The starting design is an 86-residue helical minibinder directed against an AAA+ ATPase domain-containing protein. All structures and effects on binding described here are computed, and none has been tested by experiment.

Target sequence: MKAKTARLRQSATIEDVDYRAARGLDKSMFLKLTSADWIRRKHNLLITGPCGVGKSWLACALGQKACREDMSVAYHRASRLFTALALARADGRYAKLLKQIARVDLLILDDWGPETLTSDQRRDLMEIVEDRHEAKFIIVTSQVPVDQWYKIIGNPTLADAILDRLVHNAYRIELTGDSLRKRKPAQPETARA

Starting binder sequence: MKKYTKAILRQMLENFRIIIDNIKEDIDIASPSIVQAAFEITFELFDELAPYFENSGSEELLQTLNDLHEELIETYEEWKREVAAQ

This is the structural model for those sequences.
């Protein structure tokens, strides 16, 4: 995915937050995200980075801000959601579960990847993202960089369709830098800002 | 003051549950600066949202919030002691 597509869509104050710079989570970044009214804009948000950089926490903290705006929020770890959908297919509750997911204003899909999707999971993800048009959006967290999501989705036709819906006009946060436990504290915001 | 439905307040409590669990999971692998930021911002979220629970008219929801807040405090104090011992 080209950064040019995301930049062309970022005509508002969101461009004042450096989403492309490698950094660890800090209070300044959180304040910028919430003060930029990102939640009211209802664009998708893709948070990537290694384990231990605060991806899941940030997604859930933003979910709390969405609740303050009277949005319904649903949180699912990706693997557990796919398991729940598989069980729902087996016991006849698939359409009901998909409808519950589709109705929420903000869906948080946490810790997606790196496993390649099965054929059923690919179809499930397509169903989940298909109707999140206007007024509905998704936060996805993943250890896998967005550039590699094509591989973990598989099936080129479905991967294109799914990514067109996830990534189109999405904001991206790449949390890299100070990712490993207890090696060094995150550096102050200096050359990377 | 804005008044939230009980459904939204319950979702806020669930979100706090998830936030606290994520902090606990990350303590062993995240840098101290990341962990400190997560605690600080989470405490601010509690402060921001507490009045809405106080004004909800539900003692049950308020007690749940207070229990989660106390758990965060205990987790933070334990973590601070461990960091100081390093």
């Amino acid at each position: 995915m080209k950064a040019k597509t995301a930049r062309l869509r970022q005509s508002a104050t969101i461009e004042d937050v450096d989403y492309r710079a490698a950094r660890g989570l800090d209070k300044s970044m959180f304040l910028k995200l919430t003060s930029a009214d990102w939640i009211r804009r209802k664009h998708n948000l893709l948070i990537t980075g290694p384990c231990g950089v605060g991806k899941s926490w940030l997604a859930c903290a933003l979910g709390q801000k969405a609740c303050r705006e009277d949005m319904s929020v649903a949180y699912h770890r990706a693997s557990r959601l796919f398991t729940a959908l598989a069980l729902a297919r087996a016991d006849g509750r698939y359409a009901k579960l998909l409808k519950q997911i589709a109705r929420v204003d903000l869906l948080i899909l946490d810790d997606w990847g790196p496993e390649t999707l099965t054929s059923d999971q690919r179809r499930d993800l397509m169903e989940i993202v298909e109707d999140r048009h206007e007024a509905k959006f998704i936060i996805v967290t993943s250890q896998v960089p967005v550039d590699q999501w094509y591989k973990i989705i598989g099936n080129p036709t479905l991967a294109d369709a799914i990514l067109d819906r996830l990534v189109h006009n999405a904001y991206r946060i790449e949390l890299t830098g100070d990712s490993l436990r207890k090696r060094k504290p995150a550096q102050p915001e200096t050359a990377r800002a | 003051m804005k008044k939230y439905t009980k459904a939204i307040l319950r979702q806020m409590l669930e979100n706090f549950r998830i936030i606290i669990d994520n902090i606990k999971e990350d303590i062993d692998i995240a840098s101290p600066s990341i962990v400190q930021a997560a605690f600080e911002i989470t405490f601010e979220l509690f402060d921001e949202l507490a009045p809405y629970f106080e004004n909800s008219g539900s003692e049950e929801l308020l007690q749940t919030l207070n229990d989660l807040h106390e758990e965060l405090i205990e987790t933070y104090e334990e973590w601070k002691r461990e960091v100081a011992a390093q």

The binder lays its first two helices against a largely helical surface. Helix 1 runs from target C67 and V73, past Q64 and C60, to S56 and W57, and the loop after it rests on target C51 and G52. Helix 2 returns over target V53, F30, W57 and A61, forming salt bridges with K27, K65 and R68. Each variant is compared with the parent sequence, the best design up to that point.

## Variant 1: N22Q/E25L

N22Q/E25L leaves predicted binding essentially unchanged. In helix 1, the longer Q22 keeps the asparagine's packing on target S56 and also reaches W57. Binder E25 only grazes target R77, and L25 has no stable contact. Neither mutation is retained.

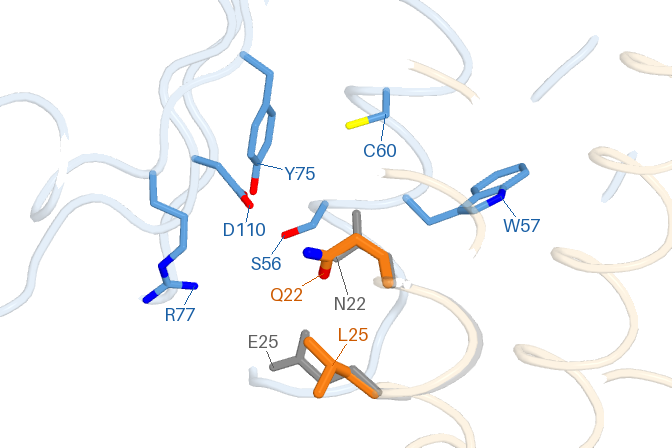
N22Q/E25L beside target S56, W57 and R77, with old side chains in gray, new ones in orange and target residues in blue. Throughout, dashed lines are the polar contacts of just the one model drawn; the discussion ignores those that don't recur across predictions.

## Variant 2: I19L

I19L gives a predicted loss. Binder I19, in helix 1, packs against target W57 and C60; leucine keeps both and adds A61, but the pose shifts. Leucine branches farther from the backbone than isoleucine, so it may fit here only by displacing the helix. The parent sequence stands.

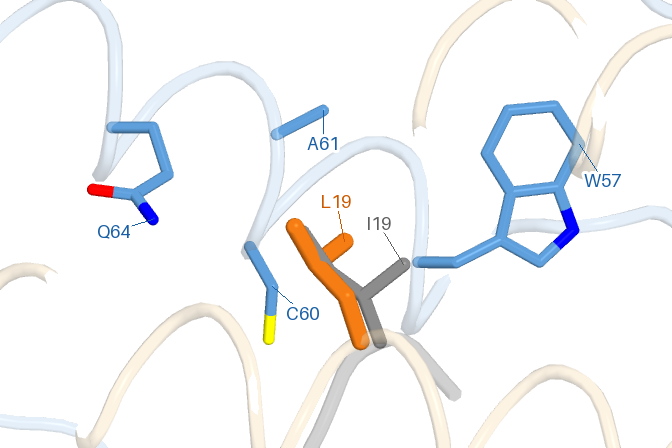
I19L with target W57, C60, A61 and Q64.

## Variant 3: Y4F/A30S

The predicted effect of Y4F/A30S is neutral. Near the binder's N-terminus, F4 lacks the hydroxyl for tyrosine's hydrogen bond to the backbone of target R68, but still packs on that residue and also on D70. In the loop between helices 1 and 2, S30 turns a marginal contact with target G52 into a backbone hydrogen bond. The changes may offset each other, and neither is kept.

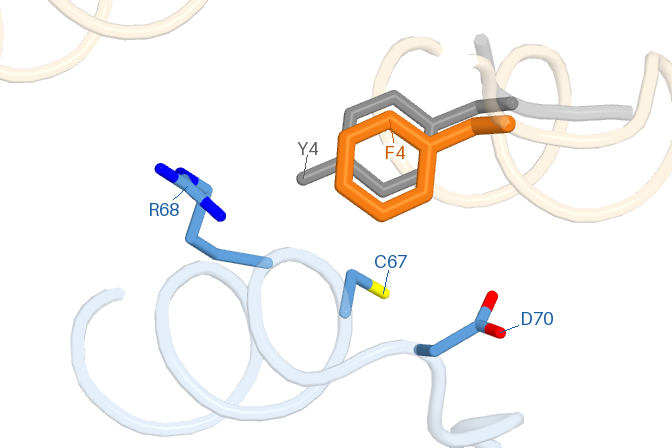
Y4F near target C67, R68 and D70.

## Variant 4: I19F/A37H

A large predicted loss follows from I19F/A37H. F19 contacts target W57, C60 and A61, while H37 in helix 2 packs on target D26 as alanine does. However, binder I41 loses target K27 and W57, and binder T42 loses its hydrogen bond to W57. The added bulk probably pries helix 2 away, though either mutation could be responsible, and both are discarded.

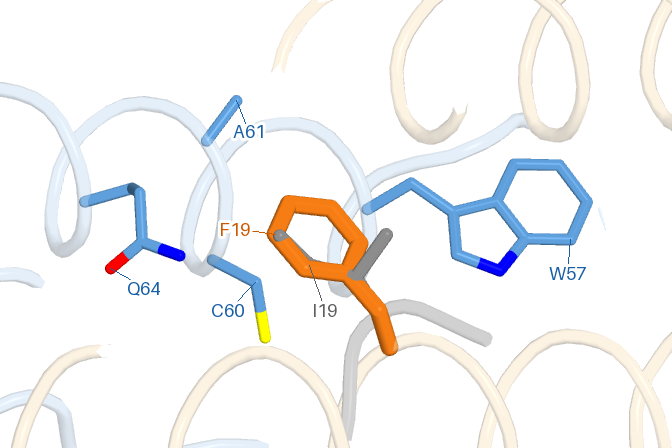
I19F with target W57, C60, A61 and Q64.

## Variant 5: D28P

D28P produces a predicted gain and is carried forward. Neither residue at this loop position makes a stable target contact. The pose shifts, with binder M12 now packing on target R68 and binder Q11 hydrogen bonding to the backbone of target V73. That bond also appears in variants without a gain, so it is an unlikely explanation. Proline may instead stiffen the loop and help position the helices.

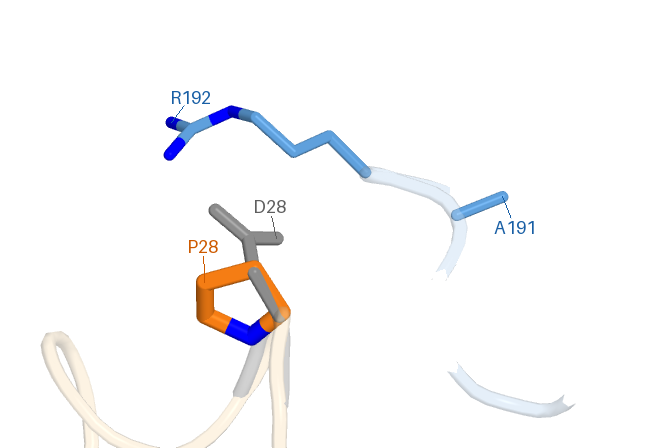
D28P near target A191 and R192, with the old binder laid onto the new pose.

## Variant 6: N15D/A38L

On the D28P parent sequence, N15D/A38L brings a large predicted loss and is dropped. The variant cannot be placed reliably on the target. In the parent, N15 of helix 1 packs on and hydrogen bonds to target Q64, and A38 of helix 2 lies against target W57. Aspartate introduces a charge and cannot donate a side-chain hydrogen bond, while leucine's branching may fit poorly against the tryptophan; their effects cannot be separated.

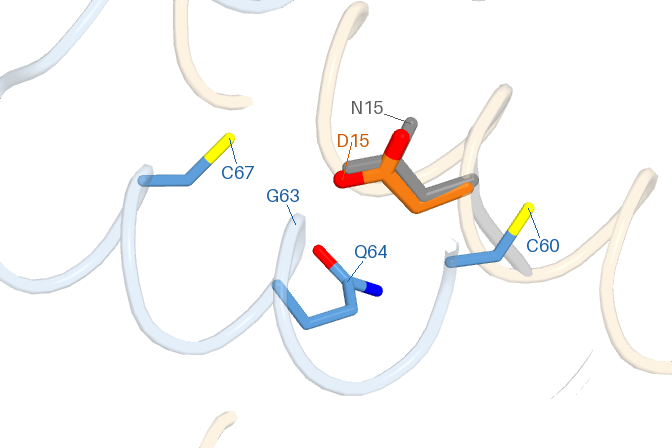
N15D near target C60, Q64 and C67, with the variant laid onto the parent's pose.

## Variant 7: I19L

Combined with P28, I19L causes a large predicted loss. Leucine again adds target A61 to the W57 and C60 contacts, and again the pose shifts. The repetition suggests that shape matters more here than additional hydrophobic contact, and isoleucine stays.

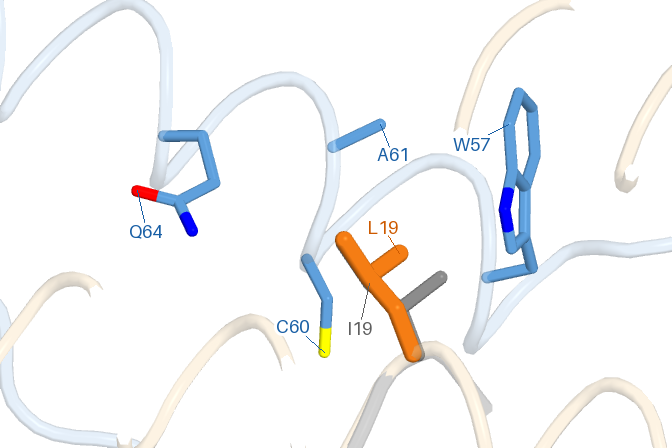
I19L with target W57, C60, A61 and Q64.

## Variant 8: L45K

For L45K the predicted loss is large, and no reliable pose emerges. Binder L45, in helix 2, packs on target A61 and K65. Lysine would put a positive charge into this nonpolar contact, next to another lysine, plausibly incurring both desolvation and repulsion. It is not adopted.

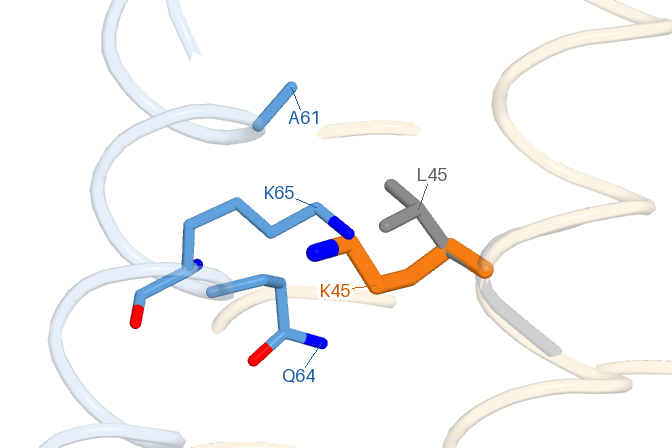
L45K beside target A61, Q64 and K65, with the variant laid onto the parent's pose.

## Variant 9: Y52R

Y52R also gives a large predicted loss and is set aside. Binder Y52, in helix 2, packs on and hydrogen bonds to target R68. The variant adopts a different pose, in which R52 forms a salt bridge with target D26 and a hydrogen bond with target S28. Repulsion between the arginines may disfavor the original arrangement.

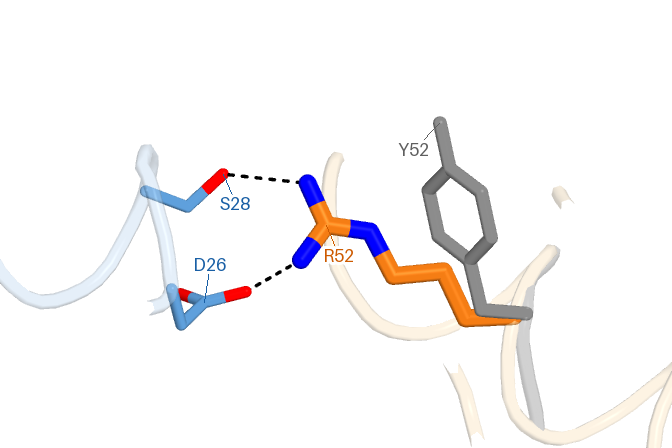
Y52R with target D26 and S28, with the old binder laid onto the new pose.

## Variant 10: I34H

With I34H, the models give a predicted loss. Early in helix 2, binder I34 packs on target V53, whereas histidine contacts target L25 instead. A flat, polar ring is probably a poorer partner for valine than the aliphatic isoleucine, which remains in place.

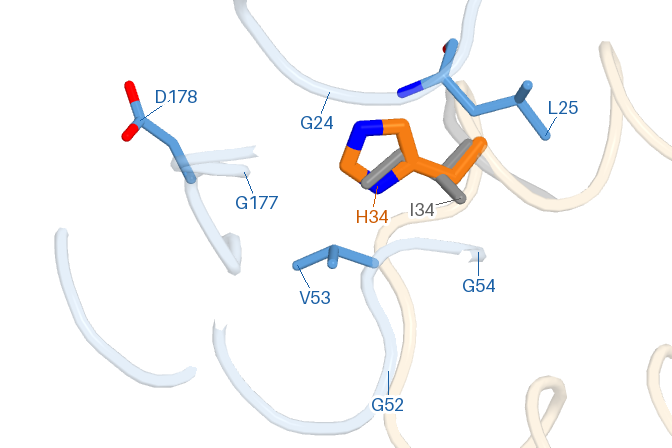
I34H near target L25, G52 and V53.

## Variant 11: A38Q/L45M

A38Q/L45M yields a predicted gain and joins D28P in the parent sequence. Q38 preserves the packing on target W57, while M45 keeps target A61 and exchanges K65 for Q64. As the pose shifts, binder N22 gains a hydrogen bond to the backbone of target S56, and binder S33 and the backbone of I34 gain hydrogen bonds to target D26. Binder I19 leaves target W57, and Q11 loses its bond to target V73. Flexible side chains may let helix 2 settle more favorably, but neither mutation can be credited alone.

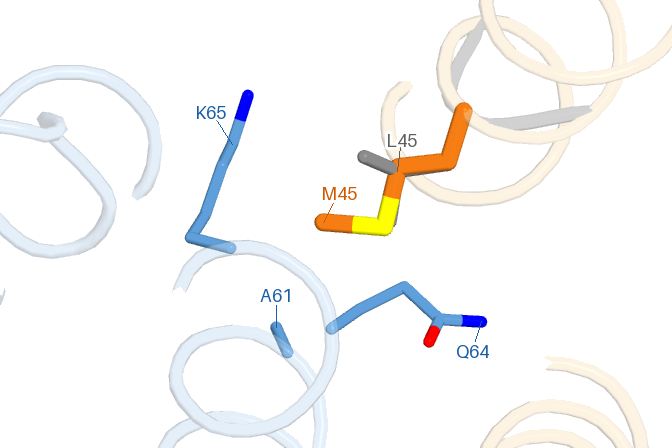
L45M with target A61, Q64 and K65, with the old binder laid onto the new pose.

## Variant 12: N22H

N22H makes no appreciable difference to predicted binding and is not kept. Histidine maintains the packing on target S56 and W57 but replaces the hydrogen bond to the S56 backbone with bonds to target Y75 and D110. The backbone of binder I34 also loses its bond to target D26. These exchanges appear to balance.

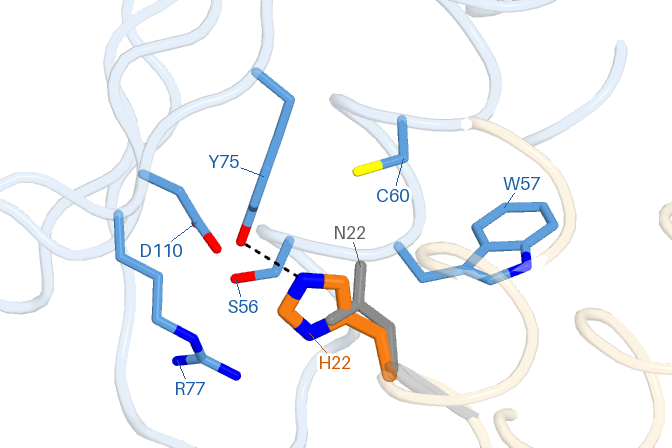
N22H among target S56, W57, Y75 and D110.

## Variant 13: N22H/E82Q

Predicted binding stays level with N22H/E82Q. Although the pose shifts, H22 again hydrogen bonds to target Y75 and D110 in place of S56. Binder position 82, in helix 3, has no stable target contact as either glutamate or glutamine. The parent sequence is unchanged.

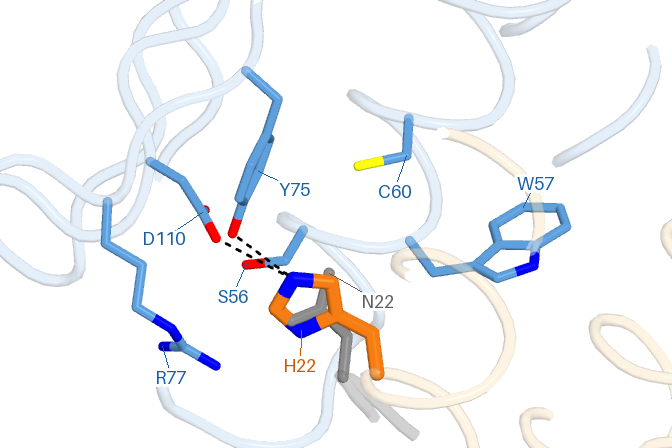
N22H with target S56, W57, Y75 and D110.

## Variant 14: Q11N/I19L

Q11N/I19L results in a large predicted loss, leaving the binding mode uncertain, and is discarded. In the parent, helix 1 places Q11 against target C67 and V73, and I19 against target C60. The shorter asparagine may not reach its partners, but the earlier losses with I19L alone could be explanation enough.

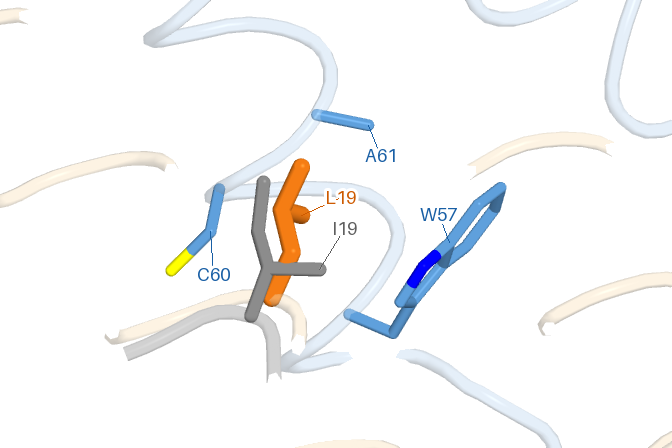
I19L near target W57, C60 and A61, with the variant laid onto the parent's pose.

## Variant 15: E82Q

By itself, E82Q is neutral for predicted binding. Binder Y4 picks up packing on target D70, but position 82 still makes no lasting contact, which probably explains why removing its charge matters little. Glutamate is retained.

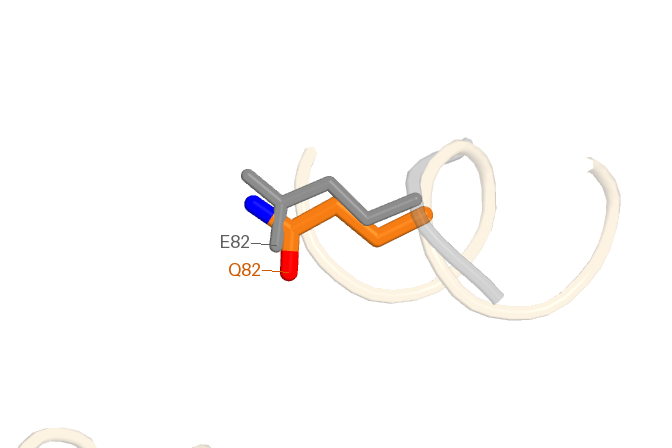
E82Q, with the old binder laid onto the new pose and no target residue close enough to draw.

## Variant 16: I19L/N22H

The pair I19L/N22H incurs a large predicted loss and is not retained. No dependable pose remains to compare with the parent, where I19 packs on target C60 and N22 on target S56 and W57. Because N22H alone is neutral on this parent sequence, leucine is the likely cause.

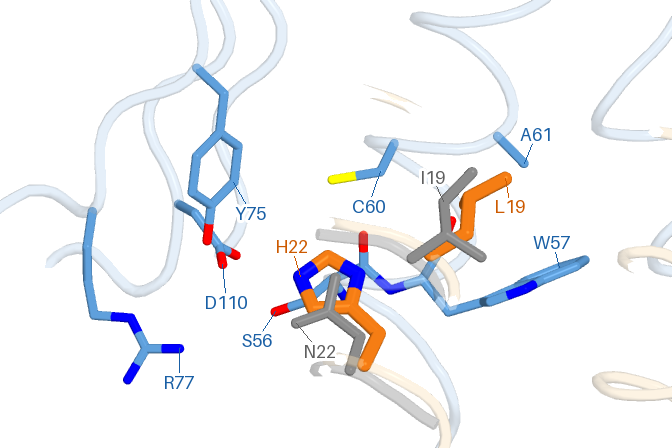
I19L/N22H near target S56, W57, C60 and Y75, with the variant laid onto the parent's pose.

## Variant 17: I34W

I34W leads to a large predicted loss. Binder I34 packs on target F30 and V53, with its backbone bonded to target D26. Tryptophan instead packs on target A22, R23 and L25 and hydrogen bonds to the V53 backbone. The pose shifts, separating binder I29 and A30 from target C51 and G52, and binder I8 from target C67. Like histidine, this ring seems unable to occupy the isoleucine's site, and the mutation is dropped.

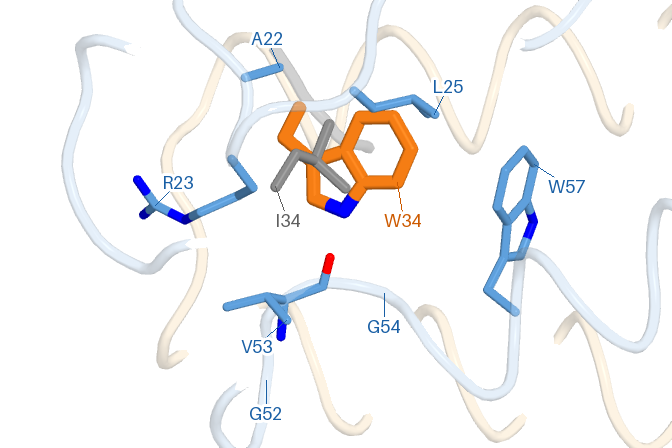
I34W with target A22, R23, L25 and V53.

## Variant 18: Y4F/S31P

Y4F/S31P shows a large predicted loss and is not adopted. F4 keeps its packing on target R68 without the hydrogen bond. Binder S31, in the loop before helix 2, only brushes target D26, whereas P31 packs on target L180. In the shifted pose, binder S33 loses its bond to target D26, and binder Q11 leaves target C67 and V73 for S72. Since Y4F is tolerated in variant 3, proline is the likelier cause, although it is not tested alone.

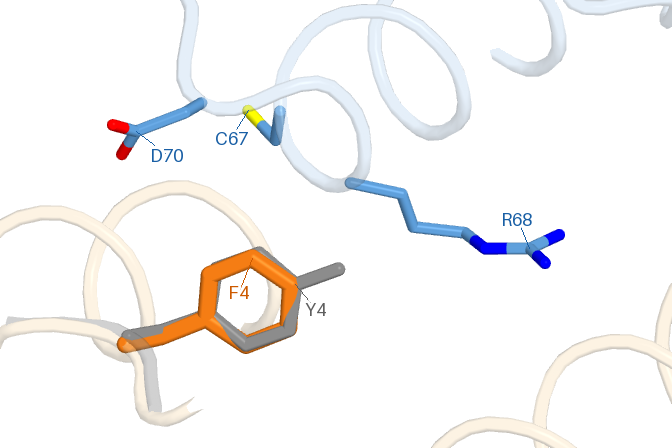
Y4F near target C67, R68 and D70, with the old binder laid onto the new pose.

## The resulting design and the target's preferences

The best design is D28P/A38Q/L45M, which has a confidently modeled interface and a large predicted gain over the start.

Final binder sequence: MKKYTKAILRQMLENFRIIIDNIKEDIPIASPSIVQAQFEITFEMFDELAPYFENSGSEELLQTLNDLHEELIETYEEWKREVAAQ

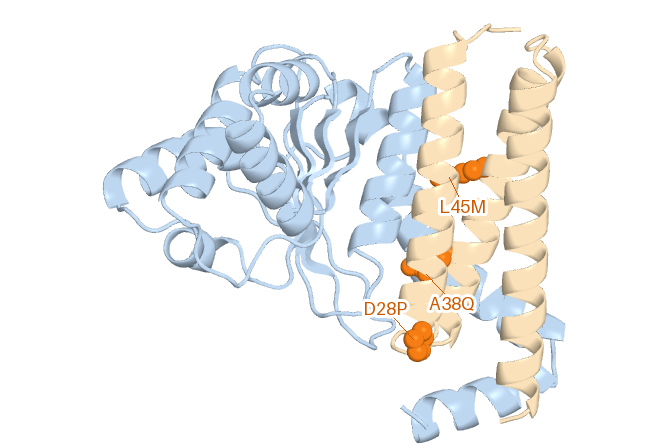
The final complex, with the target in pale blue, the binder in pale orange and the D28P/A38Q/L45M side chains as orange spheres.

The predictions favor a closely fitted, mostly nonpolar center. Binder I19 sits on target C60, I34 on target F30 and V53, and I41 on target F30, L31 and W57. Isoleucine is preferred at 19 and 34, while binder position 45, against target A61, suits an uncharged, hydrophobic side chain. Methionine there and glutamine at 38, against target W57, are favored as a pair. Proline is favored at binder loop position 28, although it makes no stable contact.

Polar contacts surround this center. Binder N15 hydrogen bonds to target Q64, T42 to target W57 and S33 to target D26, while position 22 accepts asparagine, glutamine or histidine. Acidic binder residues complement the target's basic ones, with E40 and E44 meeting K27, E48 meeting K65 and R68, and E25 meeting R77, though most of these pairs are not tested by mutation.

The predictions argue against leucine at binder position 19, aromatic rings at 34, and positive charge at 45 or 52, near target K65 and R68. Less certainly, they disfavor proline at 31 and the combinations I19F/A37H and N15D/A38L. Above all, they favor side chains that keep both helices seated over those that merely reach more target residues.